Student: The target is H/ACA RNA-protein complex protein Gar1 from the Asgard group, possibly just one domain: MKKLGKVFVVNKNGNLLVKVTKTYRLNSIVVNQQLKRLGKIVDIIGPAKNPYLVINARDAETKPSKGETVYLMDRPSKKPSSSKRKSYSRPKTKK

The starting binder is a nanobody: QVQLQESGGGLVQPGGSLRLSCAASGTDIRDYTMGWYRQAPGKERELVASINGDGELKYAESVEGRFTISRDNVKNTLYLQMNSLKPEDTAMYYCRDVYSGSWGQGTQVTVSS

Folding the sequences together gives this model.
């Protein structure tokens, strides 16, 4: 998991502000140190040298705290091509 | 839909060992972050160990050096080898696909003399 930074503010509206040193993709999923989902990045605000991530945490798995370290959830790993890899089927596939 | 089924729990004396298994379907565990969590009565579920798609490992301080997470990509199965078990390791252990948020049903581990 890539470390983003510490929660600077927990707003009453359910948004978190996190001080960062660079920008990140909107809609990226943010987790805590227990890998519990906190929310998604919905905005990036502040000056270019000192941006803040705005994270919508209204549906967080656990209550976020000021000063808590947060992380970007890993995307699925990319591997060298494998012609024999099988995707495990969703329940709606036949049999 | 991701389905996870844990097994391998049981009653063991302090200092003993157990190996937990988590059979997965509806996901390819080699591509996603997978984790073992545990929950003792009256407590929240806590992360015990995780392995990501790149094979990077993370352990709780309380279990580091005693527990080992691994996976078998052919069997699509996640493992937790638990050595030097202590009474404080007593809990229901859960497998989780962190990316989808899916949980298994849990397997009980009890460490008692």
């Amino acid at each position: 998991m890539k470390k983003l930074g510490k929660v600077f503010v927990v707003n009453k509206n359910g948004n978190l502000l996190v001080k960062v040193t660079k920008t990140y993709r909107l809609n990226s999923i943010v987790v805590n140190q227990q890998l519990k989902r906190l929310g998604k990045i919905v905005d990036i605000i502040g000056p270019a040298k000192n941006p803040y991530l705005v994270i919508n945490a209204r549906d967080a798995e656990t209550k976020p705290s000021k000063g808590e370290t947060v992380y970007l959830m890993d995307r699925p790993s990319k591997k060298p091509s494998s012609s024999k890899r099988k995707s495990y089927s969703r329940p709606k596939t036949k049999k | 839909q991701v389905q996870l089924q844990e097994s391998g729990g049981g009653l063991v004396q302090p200092g003993g060992s157990l190996r937990l298994s988590c059979a997965a379907s509806g996901t390819d565990i080699r591509d996603y972050t997978m984790g073992w969590y545990r929950q003792a009565p009256g407590k929240e579920r806590e992360l015990v160990a995780s392995i990501n798609g790149d094979g990077e490992l993370k352990y709780a301080e309380s279990v580091e050096g005693r527990f080992t997470i691994s996976r078998d990509n052919v069997k699509n199965t996640l493992y937790l080898q638990m050595n030097s078990l202590k009474p404080e390791d007593t809990a229901m252990y859960y497998c989780r696909d962190v990316y989808s948020g899916s949980w298994g049903q849990g397997t009980q581990v009890t460490v008692s003399s």

Where do they meet?

Tutor: On target loops around Gln33 to Lys36 and Met73 to Lys79, with Met1, Glu61 and the basic tail contributing. The nanobody uses both its CDR loops and its framework. Numbering runs sequentially along each chain, without an antibody scheme. All structures and outcomes here are computed from modelled interfaces, not measured. Each trial is compared with the reference, the best design so far.

Student: Is Gly53Tyr in the binder's CDR2 worth making?

Tutor: Probably not; binding is predicted to fall. The glycine's backbone hydrogen-bonds to target Ser77 and Lys79, whereas the variant has no reliable docking. The loop may lack room for a ring.

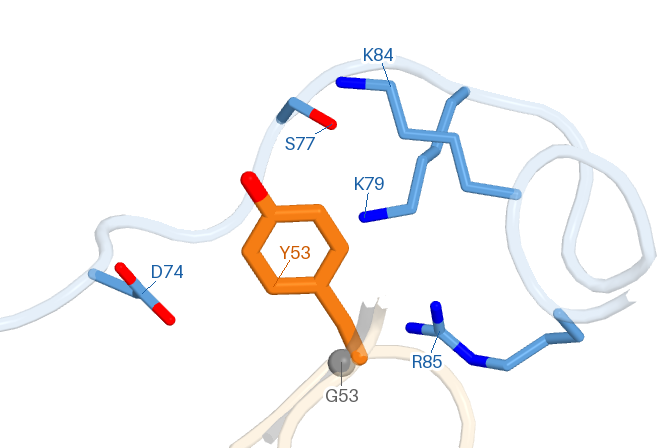
Gly53Tyr near target Asp74, Ser77 and Lys79, with close-ups showing the old side chain in gray, the new in orange and target residues in blue. Throughout, dashed lines are the polar contacts of just the one model drawn; the text follows the consensus of the predictions, so the two can differ.

Student: Is the Asp31Lys variant, in CDR1, a stronger binder?

Tutor: Yes, it is predicted to be stronger, and becomes the reference. Position 31 keeps its backbone hydrogen bond to target Ser77 but loses a salt bridge to target Arg85. The pose shifts, binder Arg30 is no longer close to that like-charged arginine, and binder Asn52 packs against target Asp74. The rearrangement may outweigh the lost bridge.

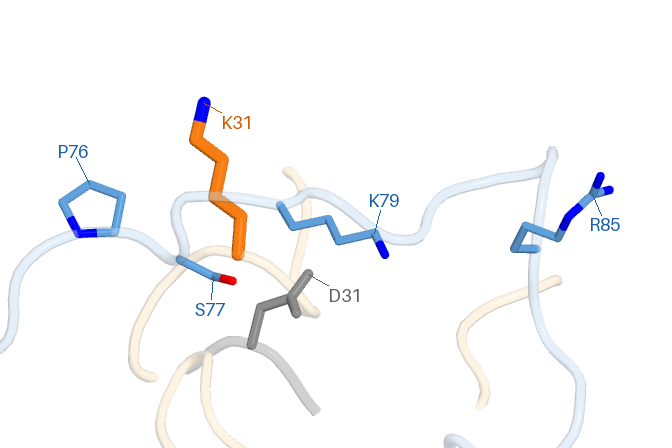
Asp31Lys with target Pro76, Ser77, Lys79 and Arg85.

Student: What is the expected outcome of Tyr99Glu in CDR3?

Tutor: Probably diminished binding. Tyrosine rests against target Met73 and Pro76, and its backbone bonds to target Arg37. Glutamate retains only the Met73 contact. A ring seems to cover this nonpolar patch better than a carboxylate.

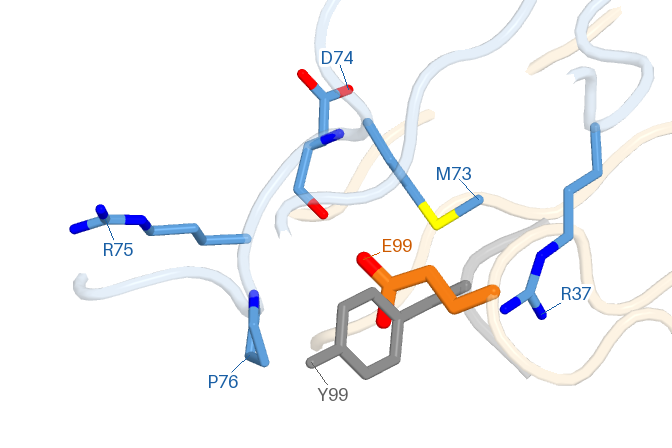
Tyr99Glu with target Arg37, Met73 and Pro76.

Student: Does Ser50Val + Asn52His in CDR2 make a weaker or stronger partner?

Tutor: Much weaker, the prediction suggests. In the reference, Ser50 grazes target Leu35, while Asn52 hydrogen-bonds to and packs against target Asp74. The variant finds no dependable pose. Both replacements are bulkier, so crowding is plausible, but their effects can't be separated.

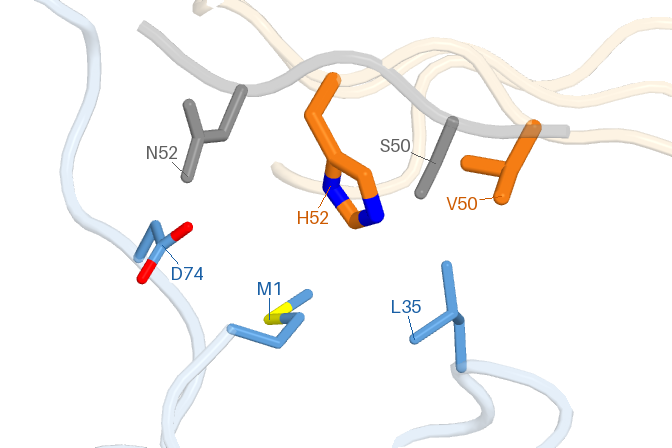
Ser50Val + Asn52His with target Met1, Leu35 and Asp74.

Student: Does Asn52Trp render the binder less effective?

Tutor: Yes, less effective in the model. Tryptophan gives up target Asp74 and lies against target Met1 and Tyr71. The pose moves, breaking hydrogen bonds from binder Lys31 to target Ser77 and from binder Lys58 to target Gln33. The new packing apparently can't replace what the small amide supports.

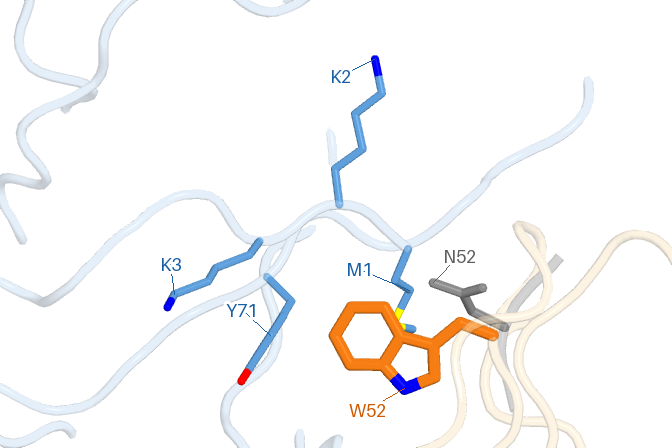
Asn52Trp with target Met1, Lys2, Lys3 and Tyr71, the old binder laid onto the new pose.

Student: Would you rate Ile51Met in CDR2 positive, negative or null for affinity?

Tutor: Null, by the prediction, so the reference stays. The pose shifts, but neither hydrophobic side chain makes a lasting contact with the target.

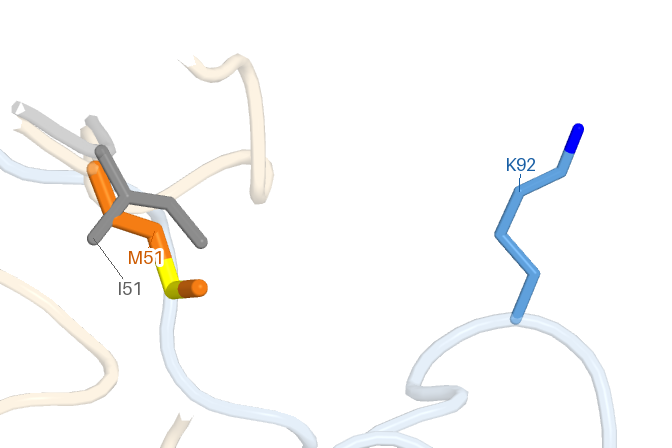
Ile51Met with target Lys92.

Student: I'm thinking about Val98Tyr in CDR3. Is it worth it?

Tutor: Probably not; a large fall in binding is predicted. Valine sits against target Leu35, a compact hydrophobic pairing. With tyrosine, no credible complex emerges, perhaps because the ring doesn't fit.

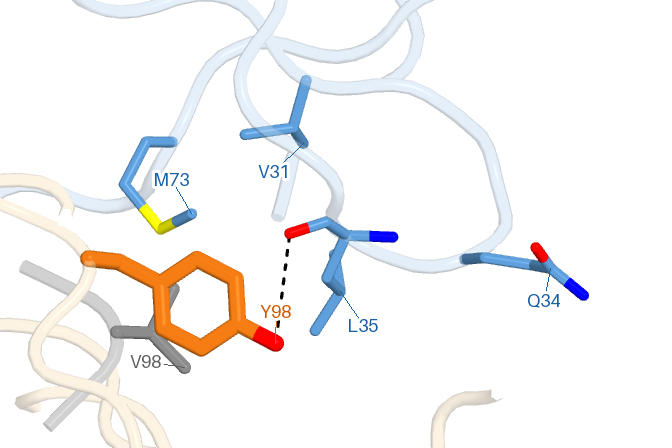
Val98Tyr with target Val31, Gln34, Leu35 and Met73.

Student: Is Ile29Val + Arg30Gly in CDR1 a stronger binder?

Tutor: Yes, stronger as modelled, and both mutations enter the reference. Position 29 has no consistent contact either way. Arg30 hydrogen-bonds to target Ser81, while glycine merely brushes target Ser77. In the shifted pose, binder Val98 reaches target Met73 and binder Tyr99 loses its bond to target Arg37. Removing an arginine near a basic tail might help, but neither mutation is isolated.

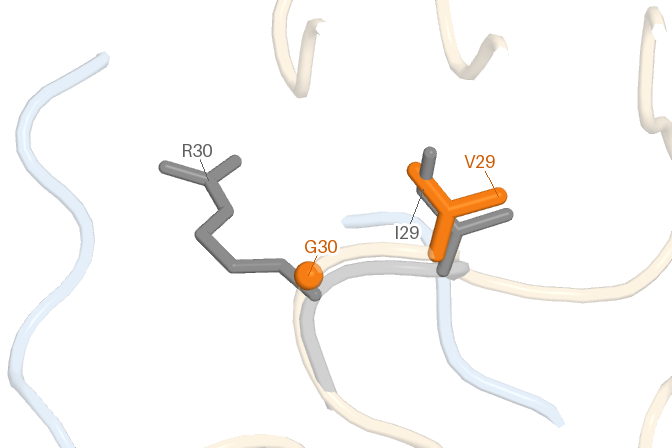
Ile29Val + Arg30Gly, the old binder laid onto the new pose, with no target residue near enough to draw.

Student: What should I expect from Thr33Val + Tyr99Asp?

Tutor: Diminished binding is expected. In CDR1, Thr33 lightly touches target Met1, Leu35 and Asp74, and valine grazes only the last two. Aspartate reduces the tyrosine's packing on target Met73 and Pro76 to glancing contact with them and Arg37. That echoes Tyr99Glu, though valine may share responsibility.

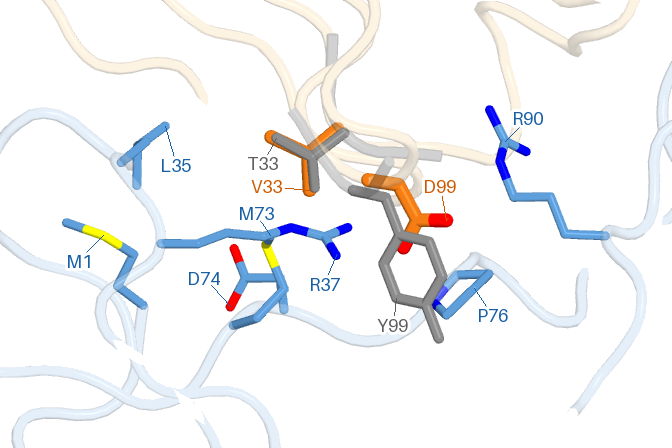
Thr33Val + Tyr99Asp with target Met1, Leu35, Met73, Asp74 and Pro76.

Student: Is Val29Ile + Lys31Tyr a weaker or stronger partner?

Tutor: Far weaker, it appears from the model. Position 29 still has no stable contact. Tyr31 leans on target Lys78 and loses the backbone bond to target Ser77, although binder Tyr99 regains its bond to target Arg37. Losing the backbone pairing may matter, but two residues change together.

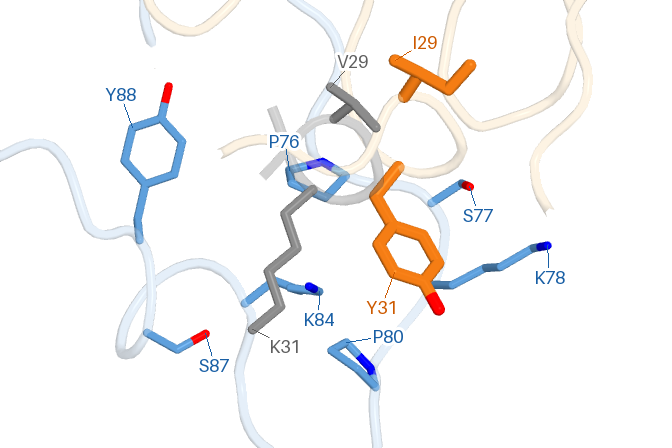
Val29Ile + Lys31Tyr with target Pro76, Ser77 and Lys78.

Student: Does Gly26Asp in CDR1 make the binder less effective?

Tutor: No; it is predicted to be about equally effective, and isn't kept. Glycine makes no regular contact and aspartate only skims target Tyr88, so this position seems peripheral.

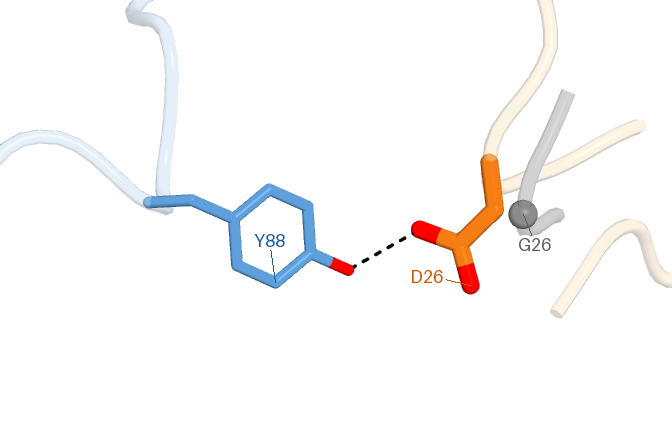
Gly26Asp with target Tyr88.

Student: How does Asp28Leu + Lys31Leu rate for affinity?

Tutor: Negative, on the computed evidence. Neither residue at 28 engages the target steadily. Leu31 keeps the backbone bond to target Ser77 and adds packing on Ser77 and Lys79, while binder Tyr99 recovers its bond to target Arg37. These added contacts don't explain the decline.

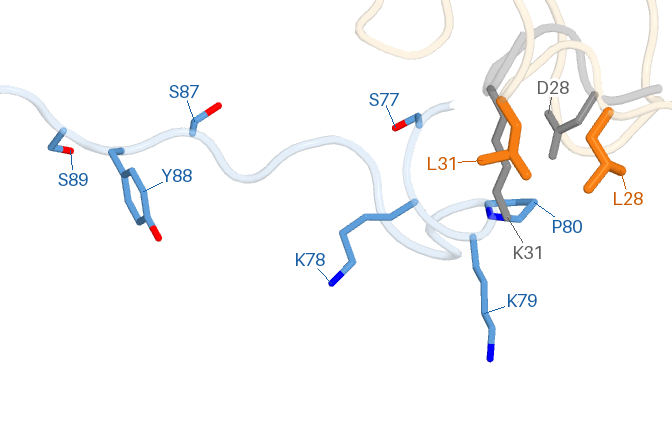
Asp28Leu + Lys31Leu with target Ser77, Lys78, Lys79 and Tyr88.

Student: Is Thr33Pro worth making?

Tutor: Probably, yes. A gain in binding is predicted, and it joins the reference. Threonine's light touches on target Met1, Leu35 and Asp74 give way to proline packing on Asp74. Binder Glu56 now hydrogen-bonds to the backbone of target Met1, and binder Lys58 packs on Met1 while losing its bond to target Gln33. Proline restricts the backbone, which may hold the loop in a suitable shape.

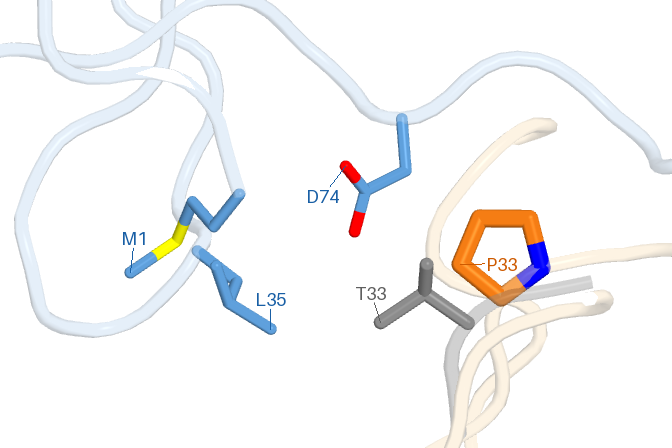
Thr33Pro with target Met1, Leu35 and Asp74.

Student: Is Lys31Tyr on its own a stronger binder?

Tutor: No, it is modelled as weaker. Both residues make the backbone bond to target Ser77, so the contacts leave the difference unexplained. That bond alone evidently doesn't account for the preference for lysine.

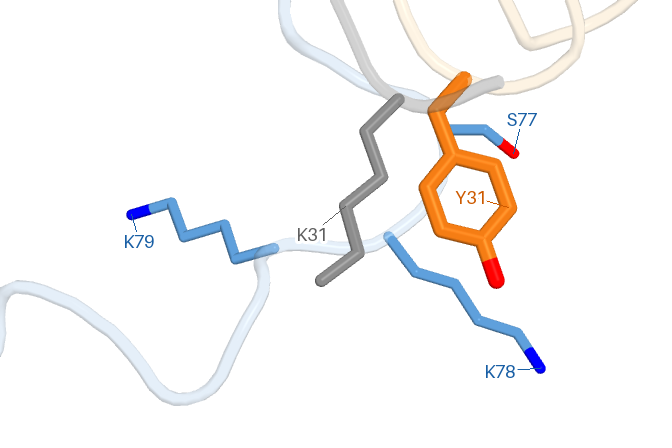
Lys31Tyr with target Ser77, Lys78 and Lys79.

Student: What is the expected outcome of Lys31Asn + Ser50Lys?

Tutor: Probably greatly diminished binding. The reference has Lys31 paired with target Ser77 and Ser50 just reaching target Leu35; the variant can't be placed with confidence. A long, charged residue beside leucine could be awkward, but asparagine may contribute too.

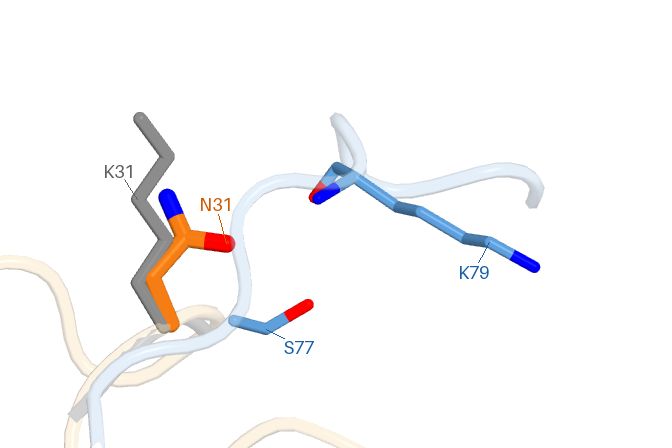
Lys31Asn with target Ser77 and Lys79, the variant laid onto the earlier design's pose.

Student: Is Lys58Asn + Arg96Lys a weaker or stronger partner?

Tutor: Weaker, according to the prediction. In CDR3, Lys96 preserves the arginine's salt bridge to target Glu61 and hydrogen bond to the backbone of target Leu35. In CDR2, the shorter Asn58 loses the packing on target Met1 and Gln33, and the pose shifts. The visible loss is at 58, though neither mutation is tested alone.

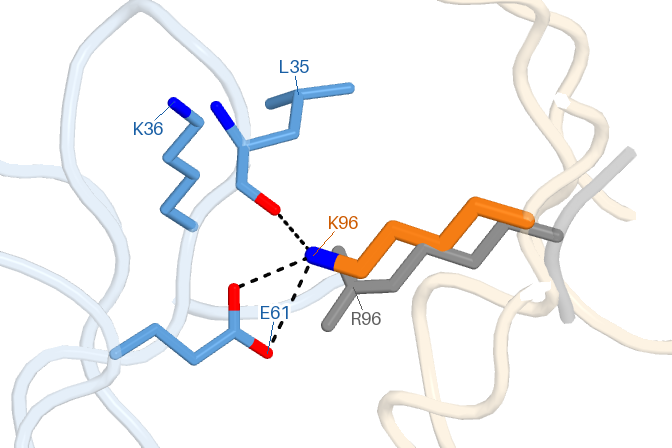
Arg96Lys with target Leu35, Lys36 and Glu61.

Student: Does Gly30Arg + Val98Pro render the binder less effective?

Tutor: Yes, far less effective in the prediction. Gly30 brushes target Ser77 and Val98 packs against target Leu35 and Met73, but the variant yields no trustworthy pose. Proline might distort CDR3, or the restored arginine might be unwelcome near the basic tail.

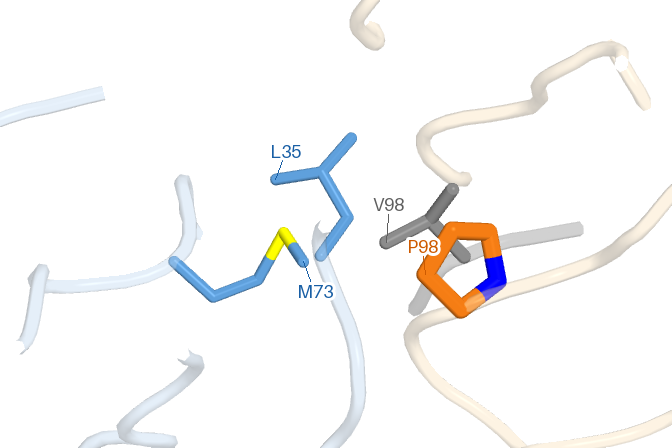
Val98Pro with target Leu35 and Met73.

Student: Is Ser50Thr positive, negative or null for affinity?

Tutor: Strongly negative, as computed. Threonine presses on target Leu35, which serine only grazes, yet binder Glu56 and Lys58 lose their contacts with target Met1. One extra methyl group may push CDR2 out of place, consistent with the poor showing of the pairs containing valine or lysine here.

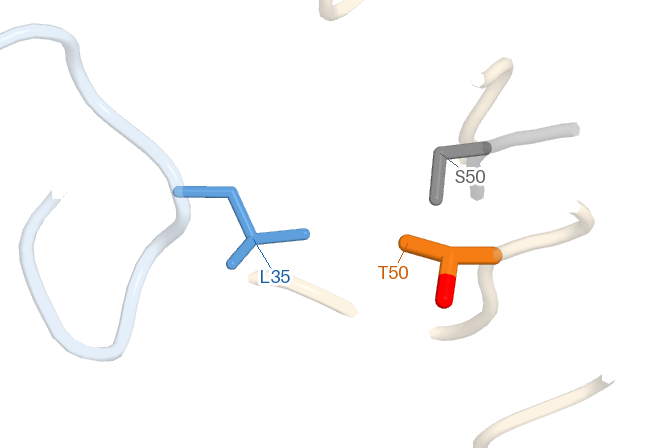
Ser50Thr with target Leu35.

Student: Which design comes out best overall?

Tutor: The one carrying Ile29Val + Arg30Gly + Asp31Lys + Thr33Pro, all in CDR1. It has a confidently modelled interface and is predicted to bind far better than the start: QVQLQESGGGLVQPGGSLRLSCAASGTDVGKYPMGWYRQAPGKERELVASINGDGELKYAESVEGRFTISRDNVKNTLYLQMNSLKPEDTAMYYCRDVYSGSWGQGTQVTVSS

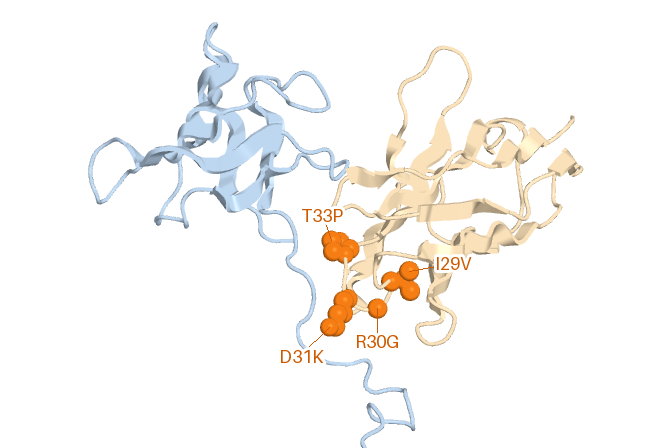
The final complex, with the target pale blue, the binder pale orange and side chains that differ from the start as orange spheres.

Student: So what does this target want from a binder?

Tutor: The predictions favor a close fit around the target's Leu35 and its Met73 to Ser77 stretch. On the binder, that means compact, hydrophobic Val98 against Leu35 and Met73, aromatic Tyr99 over Met73 and Pro76, and a small serine at 50. Target Asp74 suits the binder's Asn52 amide and Pro33 ring. Lysine is the preferred residue at binder position 31, whose backbone pairs with target Ser77, alongside Val29 and Gly30, which arrive together.

Binder Arg96 supplies a positive charge for target Glu61, while binder Glu56 and Lys58 hold target Met1. Binder Tyr32 lies on target Pro76, and framework Tyr37, Arg45 and Leu47 grip target Gln34 to Lys36, though none of those four is varied.

The predictions argue against extra bulk at binder positions 50, 52, 53 and 98, an acid at 99, and tyrosine at 31. They also caution against judging a mutation by its own contacts, since added packing can cost interactions elsewhere.